# Nanobody edits at a loop site of 7,8-dihydro-6-hydroxymethylpterin dimethyltransferase

This site on 7,8-dihydro-6-hydroxymethylpterin dimethyltransferase mixes two kinds of chemistry. A loop presents valine, leucine and isoleucine side chains, while acidic and basic residues lie close by. A binder has to cover the nonpolar surface without stripping water from those charges and leaving them unpaired.

Target sequence: MRIGGLQKVSLIDYPGKISAIVFTQGCNYRCPFCHNKELVYPEFYEEPIPEEDVLSFLEKRKGKLDAVVITGGEPTIQKDLPQFIKKIKSMGYLIKLDTNGSNPETLAELLKKSQIDYVAMDVKAPPSKYDTLTGVETDTKKTQKSIKTIIASGIPHEFRTTVMRPLLKPADVLSIAKEIKGARLYALQKYASPKDKAGSHSSYTSFTDEELARLKDEVKNRYDVDCLIR

Starting nanobody (VHH): EVQLVESGGGLVQPGGSLRLSCAASGFTSPFPVMAWYRQAPGKGRELVAGIFSSGREYYADSVKGRFTISRDNAKNTLYLQMNSLRPEDTAVYYCAAYSGGHRGSSYTSHWGQGTLVTVSS

A model of the two together, with the target as the first chain:
């Protein structure tokens, strides 16, 4: 495991649980709005945290933390992710996996073996816009398979979309909501511009609160998916 | 609209005590999670203590045994009793409340403006 960061405590990243967060180093996407460049671009990588140091920390925190959230770049590109999760599960932790859904076979294996207890999957765009939102050439059949696998698993889960102009329109959000019909939760994430530097994503703007509220209601009304604004 | 208003900060000598309060308005149900964070000059914001509506508490190791978090769910008010204060406790203290959580979902966060605590002789 290439580990780029460790947050020793969070009250909110695993809902209702006290958790640690493991940030994996490396991602297969290049999203123009990514705020974790030090986990995505090799020229910005920080020195990895040794896996044994993370496991030692978690051993010491048994009984004091409930869960481990595995996020970062993209955890599913790490070949040893299943073995890493198994070690943490053997300590008695709940596991939440954050993923972009690009590796449906890894997700299916983890879910089948009951190795993860909560999944949060990003759905960046409708298929026709996926390359624009991810900054790479994508195979959206893989992300669609991941969506179906997560929903069919029956475990607690959410899908998340960061919404911003001009990249996404309200119709795009509703198109995504249709693709995730059957999901337990759809989170609409407000775009937050990095305040310090101009860049291509500095020209992006948020949807209004009124627009987001209408979208939330429409998602619920059309597709019966619980929706929240974050 | 949820509003959080902190009070109780000030200047105190090392070894002294302060009690912080955070009054929440614009919300009729108890928040699932409320917490105190702090930010020292030139540093990032760090979690100090948290409390779930169930009454379960969390404390950072640096404050455990010295600070006590509590909440009054009927008033949606959060408290932090800070005892045996040290110069390294000097920071702006922020109240946070989290709403919208359910069956494994993320929370919407609400923040106060902060209250300054200075521990100095």
């Amino acid at each position: 495991m290439r580990i780029g960061g460790l947050q020793k405590v969070s009250l909110i990243d695993y809902p209702g649980k006290i958790s640690a967060i493991v940030f994996t180093q490396g991602c297969n996407y290049r999203c123009p709005f990514c705020h974790n460049k030090e986990l995505v671009y090799p020229e910005f990588y920080e020195e990895p945290i040794p896996e044994e140091d993370v496991l030692s920390f978690l051993e010491k925190r048994k009984g004091k933390l409930d869960a481990v959230v595995i996020t970062g770049g993209e955890p599913t590109i790490q070949k040893d992710l299943p073995q890493f999760i198994k070690k943490i599960k053997s300590m008695g932790y709940l596991i939440k996996l954050d993923t972009n859904g690009s590796n449906p076979e890894t997700l299916a294996e983890l879910l089948k073996k009951s190795q993860i207890d909560y999944v949060a999957m990003d759905v960046k765009a409708p298929p026709s816009k996926y390359d624009t939102l991810t900054g790479v050439e994508t195979d959206t059949k893989k992300t669609q398979k991941s969506i179906k696998t997560i929903i069919a698993s029956g475990i607690p889960h959410e899908f998340r979309t960061t919404v911003m102009r001009p990249l996404l329109k309200p119709a795009d959000v509703l198109s995504i909501a249709k693709e995730i019909k059957g999901a337990r939760l759809y989170a609409l994430q407000k775009y937050a511009s990095p305040k310090d530097k101009a860049g291509s994503h500095s020209s992006y703007t948020s949807f209004t609160d009124e627009e987001l509220a209408r979208l939330k209601d429409e998602v619920k009304n059309r597709y019966d998916v619980d929706c929240l604004i974050r | 609209e949820v509003q959080l208003v902190e009070s109780g900060g000030g200047l105190v000598q090392p070894g002294g005590s302060l009690r912080l309060s955070c009054a929440a308005s614009g919300f009729t149900s108890p928040f699932p999670v409320m917490a105190w964070y702090r930010q020292a000059p030139g540093k990032g914001r760090e979690l100090v203590a948290g409390i779930f509506s169930s009454g379960r508490e969390y404390y950072a190791d640096s404050v455990k045994g010295r600070f006590t978090i509590s909440r009054d769910n009927a008033k949606n008010t959060l408290y932090l009793q800070m005892n045996s204060l040290r110069p390294e406790d000097t920071a702006v203290y922020y109240c946070a409340a989290y709403s919208g959580g359910h069956r494994g979902s993320s929370y919407t966060s609400h923040w106060g403006q902060g209250t300054l605590v200075t521990v100095s002789s």

All structures and binding effects here are computed, and it would take experiments to confirm them. Residues are numbered sequentially along each chain, not by an antibody scheme. Each step edits the parent sequence, meaning the best design so far, and is compared with it.

In the starting model, binder residues V33, L47, F52 and Y58 gather around a patch formed by target V9, L11 and I18, while binder Y98 and Y107 rest against target I12. Binder R56 and D61 form salt bridges with target D66 and R61, respectively, and binder S106 hydrogen-bonds to target R230.

## CDR2 and the aliphatic patch

Step 1, G50L+R56Y in CDR2, is predicted to weaken binding greatly. In the parent sequence, binder G50 only grazes target L11, and binder R56 lies against target I18 while pairing with D66. The variant cannot be placed reliably on the target, so its contacts are unknown. Leucine may crowd L11, and tyrosine cannot form the salt bridge, but this step does not separate the two effects. Neither edit is kept.

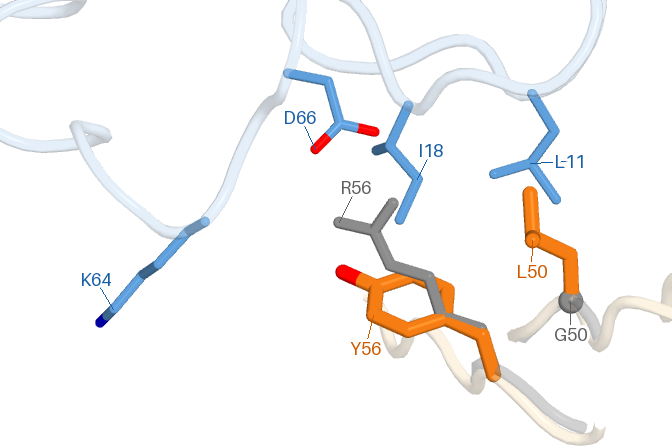
G50L+R56Y laid onto the earlier pose near target L11, I18, K64 and D66, with old side chains in gray, new ones in orange and target residues in blue. In every panel, a dashed line is a polar contact in that particular model; the text counts only contacts that most of the models share.

Step 2 combines a CDR2 edit with a CDR3 edit, Y58T+S106Y, and underperforms in silico. Binder Y58 spans target V9, L11 and I18, whereas threonine reaches only I18 in a shifted pose. The new tyrosine at 106 lies against target D13, K96, R160 and R230, trading the serine's hydrogen bond to R230 for bonds to K96 and R160. Lost nonpolar coverage may outweigh these additions, although the bulkier residue 106 could carry its own cost. Both edits are dropped.

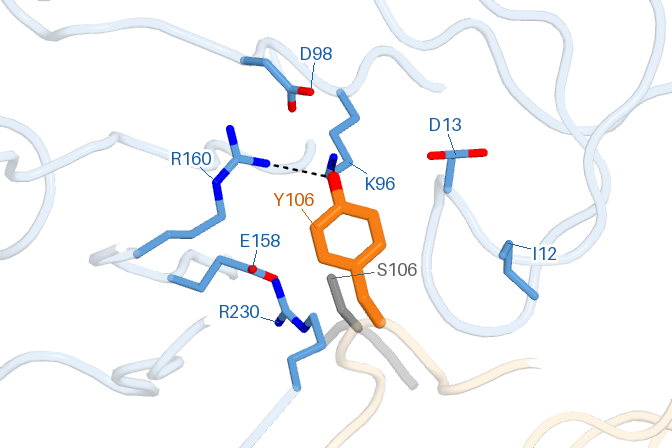
S106Y among target residues including D13, K96, R160 and R230.

In step 3, Y58F is predicted to be tolerated, with no clear change in binding. The pose moves, but phenylalanine covers target V9, L11 and I18 as tyrosine does. This suggests that the aromatic ring does the work and the hydroxyl adds little. The parent sequence retains Y58.

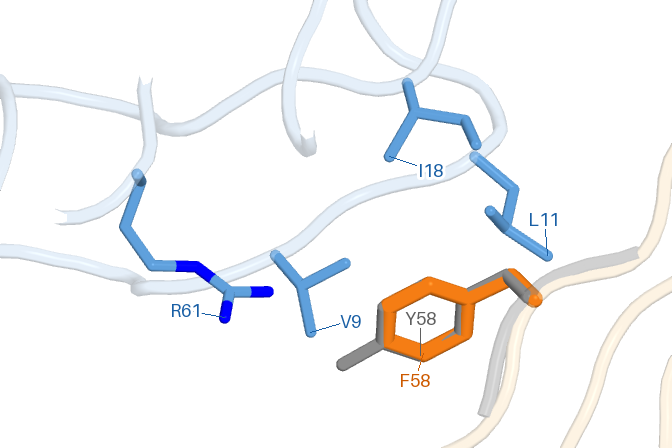
Y58F beside target V9, L11, I18 and R61.

## The CDR3 flank and the CDR2 rim

Step 4, T108S in CDR3, is predicted to improve binding. Binder T108 has no persistent contact with the target, and the serine only brushes target K190 and R230 in an altered pose. Removing a methyl group may let CDR3 settle differently, but such faint contacts do not explain the gain. T108S enters the parent sequence.

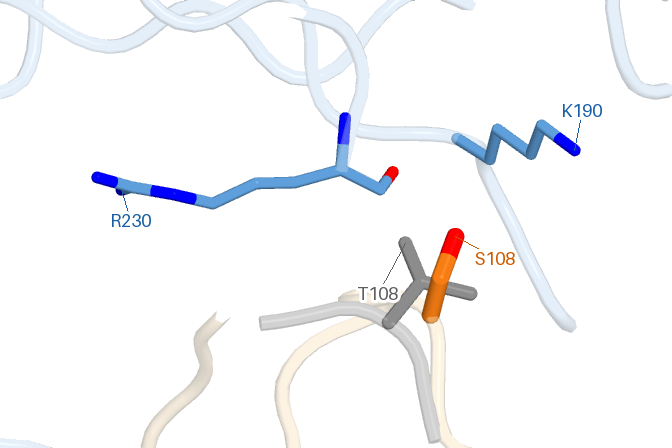
T108S near target K190 and R230, with the old binder laid onto the new pose.

Step 5 makes F52Y+H102R, and the variant is inferior by the score. In CDR2, F52 sits against target L11, G16, K17 and I18. As the pose shifts, tyrosine adds a hydrogen bond to the L11 backbone but loses K17. In CDR3, H102 lightly touches target D13 and Q189, while arginine finds no lasting partner. The new bond may not repay the cost of burying a hydroxyl, or arginine may fit poorly at 102. Neither edit can be blamed alone, and both are discarded.

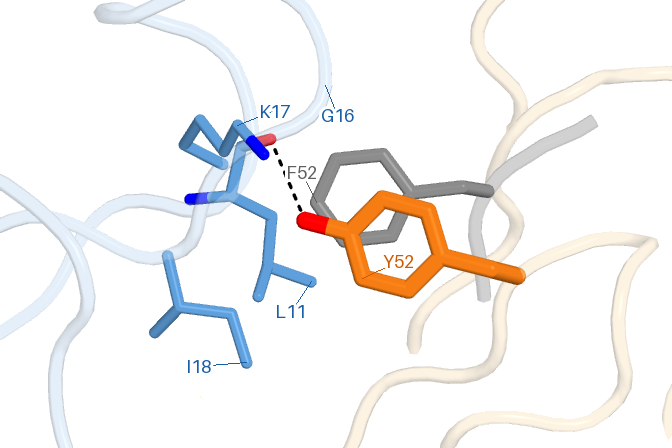
F52Y with target L11, G16, K17 and I18.

With R56K in step 6, predicted binding stays about level. Lysine preserves both the contact with target I18 and the salt bridge to target D66, although the pose moves and binder V33 loses touch with target I12. A positive charge on a long aliphatic stem seems sufficient here. R56 stays.

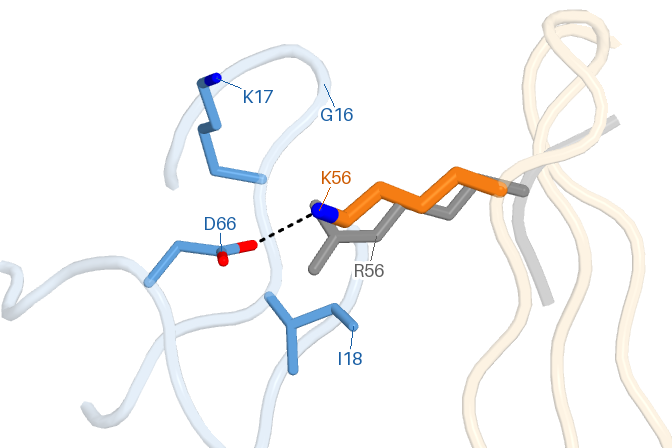
R56K alongside target G16, K17, I18 and D66.

Step 7, F52D+S105D, is predicted to be severely damaging. Binder F52 covers target L11 and the stretch from G16 to I18, while binder S105 in CDR3 has no stable contact. No dependable pose emerges for the variant. A plausible cause is the carboxylate at 52, which replaces a ring on a largely nonpolar surface and is costly to dehydrate, though S105D may contribute. The parent sequence is unchanged.

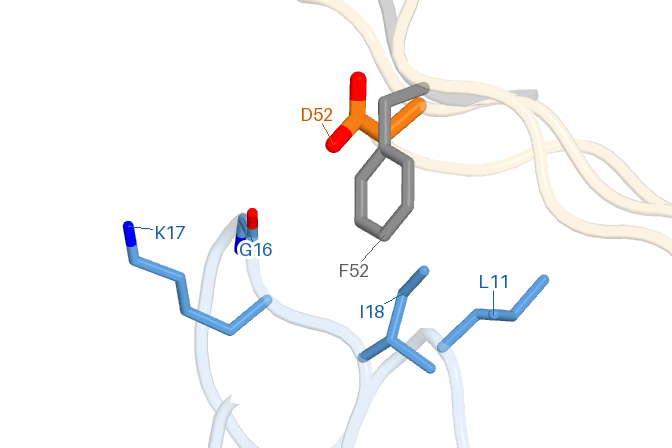
F52D laid onto the earlier pose, facing target L11, G16, K17 and I18.

## Around the target's V9 to I12 loop and H35

In step 8, I51M+Y98T outperforms the parent sequence in silico. Residue 51 in CDR2 makes no sustained target contact as either isoleucine or methionine, and residue 98 in CDR3 meets target I12 as either tyrosine or threonine. The visible difference lies elsewhere, as binder H102 now rests against target strand residues I21 and F23. The benefit may therefore be indirect, arising from how the binder's loops are seated. Both edits are carried forward.

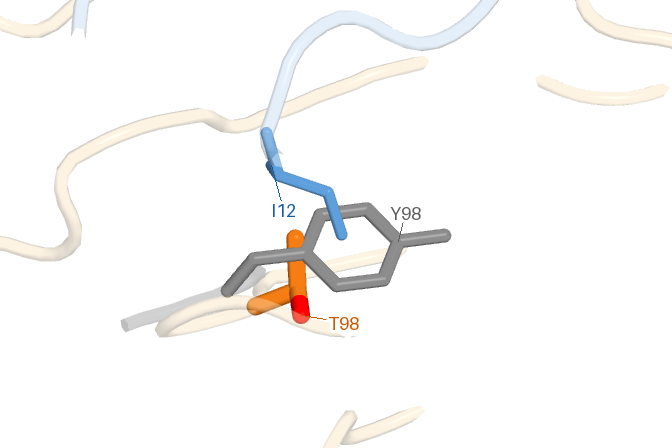
Y98T next to target I12.

Step 9, S105G in CDR3, leaves predicted binding essentially unchanged. Serine and glycine both just skim target H35, so the serine side chain appears to contribute little. The parent sequence keeps S105.

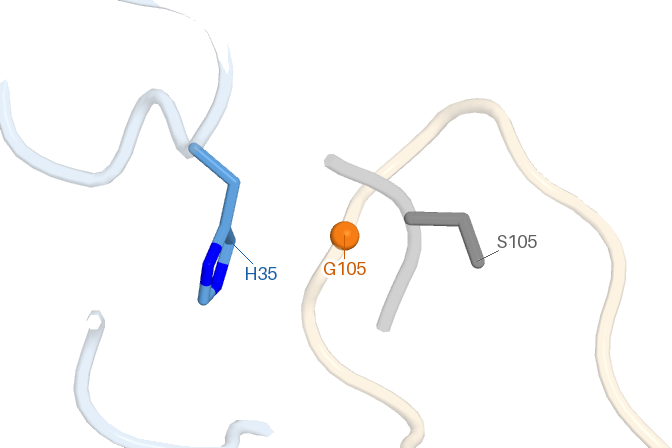
S105G near target H35.

Step 10, Y58A, is predicted to impair binding sharply. Alanine still meets target L11 and I18 but no longer reaches V9. The pose shifts, and binder H102 loses its backbone hydrogen bond to target D13 along with its contacts to I21 and F23. New contacts from binder H102 to target Q189 and from binder R103 to target N36 apparently do not compensate.

Both small residues tried at 58, threonine and alanine, lose V9, whereas the tolerated phenylalanine keeps it. A ring that spans the patch probably also steadies the whole binder's orientation. Y58 is retained.

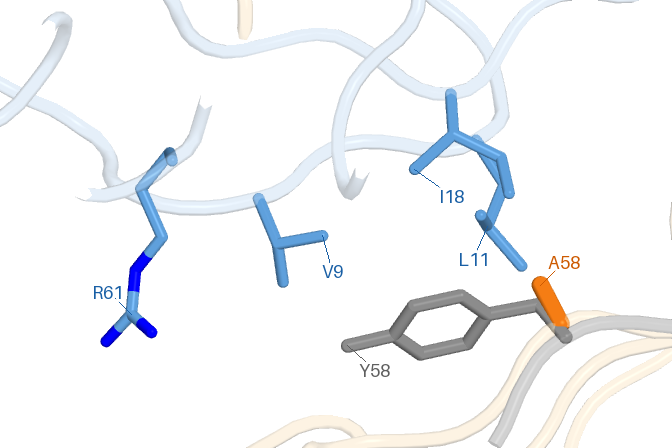
Y58A opposite target V9, L11, I18 and R61.

In step 11, G50M underperforms in silico by a wide margin. Glycine at this binder position is just within reach of target L11, and with methionine the complex has no trustworthy pose. This edit stands alone, so it supports the idea that G50L was harmful in step 1. Both side chains are hydrophobic, yet there is probably no room for them beside L11. G50 remains.

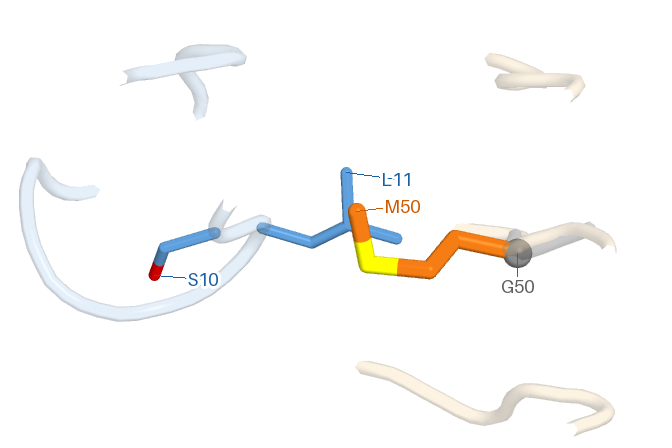
G50M laid onto the earlier pose beside target S10 and L11.

Step 12, the reversion T98Y, is about equal by the score. Either side chain at binder position 98 contacts target I12, so a ring is apparently optional there. This variant differs from the step 4 design only by I51M, which points to methionine as the likelier source of the gain in step 8, though no direct contact accounts for it. T98 stays in the parent sequence.

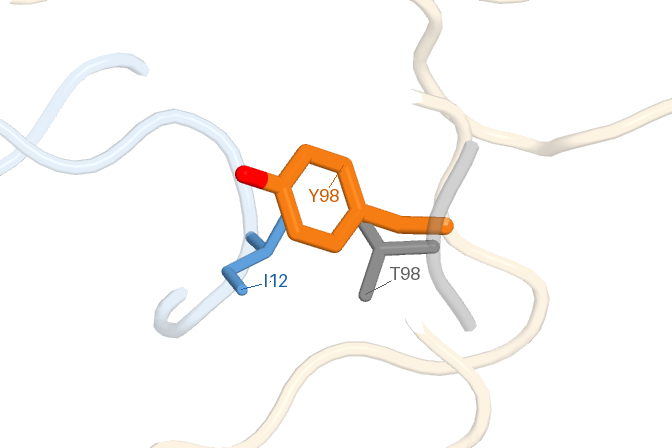
T98Y beside target I12.

## Central CDR3 and the target strands

Step 13, S106G, is predicted to strengthen binding. In the current pose, binder S106 leans on target Q189 and hydrogen-bonds to the backbone of target K190. Glycine gives up that bond and makes only glancing contact with Q189 and R230. Elsewhere in CDR3, however, the backbone of G100 gains a hydrogen bond to target Q7, and H102 gains one to target D98. Glycine's small size and backbone freedom may let the loop reach these partners. S106G joins the parent sequence.

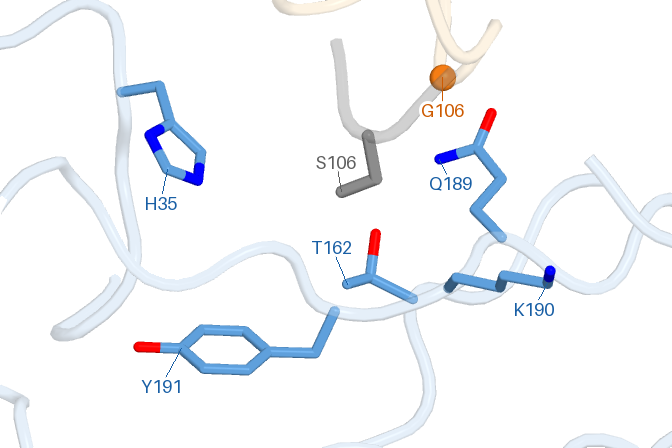
S106G with target H35, T162, Q189, K190 and Y191.

Step 14, H102G+G104L, is predicted to weaken binding. Binder H102 hydrogen-bonds to target D13 and D98 and nestles against I21, F23 and T71, a mixed environment suited to a ring that is both polar and aromatic. Glycine retains only a faint touch on D13. At binder position 104, marginal contacts with target N36, R160 and Q189 give way to a leucine lying against F23, N36 and T71.

The pose also shifts, separating binder P32 from target I12 and binder Y107 from target R230, and breaking the bond from binder G100 to target Q7. Leucine seems to recover some of the histidine's nonpolar contact but none of its hydrogen bonding, although the edits are not tested separately. Neither is kept.

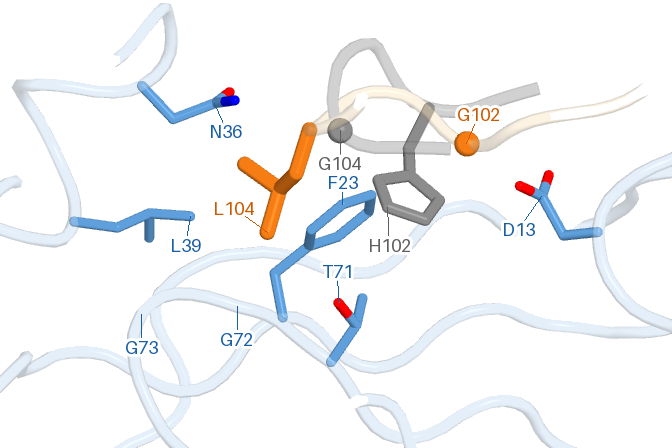
H102G+G104L among target residues including D13, F23, N36 and T71.

## The whole interface

The best design is the one from step 13, carrying I51M+Y98T+S106G+T108S. It is far superior to the start by the score, and its interface is modelled with confidence.

Final sequence: EVQLVESGGGLVQPGGSLRLSCAASGFTSPFPVMAWYRQAPGKGRELVAGMFSSGREYYADSVKGRFTISRDNAKNTLYLQMNSLRPEDTAVYYCAATSGGHRGSGYSSHWGQGTLVTVSS

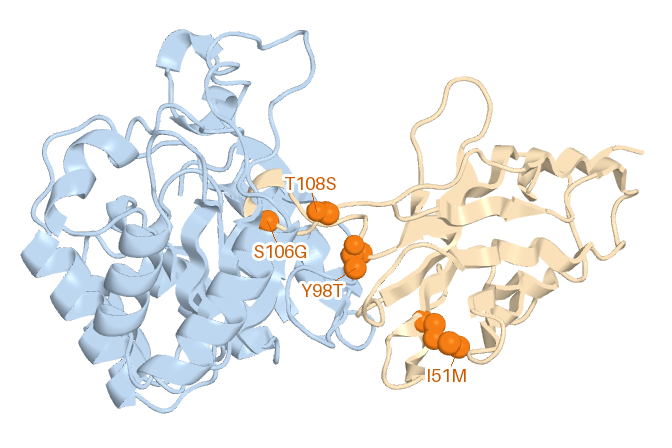
The final complex, with the target in pale blue, the binder in pale orange and side chains that differ from the start as orange spheres.

The predictions favor a nonpolar cover over target V9, L11 and I18, built from phenylalanine at binder position 52 and tyrosine or phenylalanine at 58, with V33 and L47 alongside. Binder P32, V33, Y107 and either threonine or tyrosine at 98 surround target I12. At the charged edge, arginine or lysine at binder position 56 pairs with target D66, and binder D61 pairs with target R61 and K64.

In CDR3, the favored model places H102 against target I21 and F23 with hydrogen bonds to D13 and D98, while binder G100, R103 and Y107 bond to target Q7, H35 and R230, respectively. Glycine at 106, serine at 108 and probably methionine at 51 improve predicted binding despite little or no direct contact, perhaps by helping other residues into place.

The predictions disfavor bulky replacements for binder G50 and small side chains at 58. With less certainty, because those edits come in pairs, they also disfavor a polar or acidic group at 52 and the loss of histidine at 102.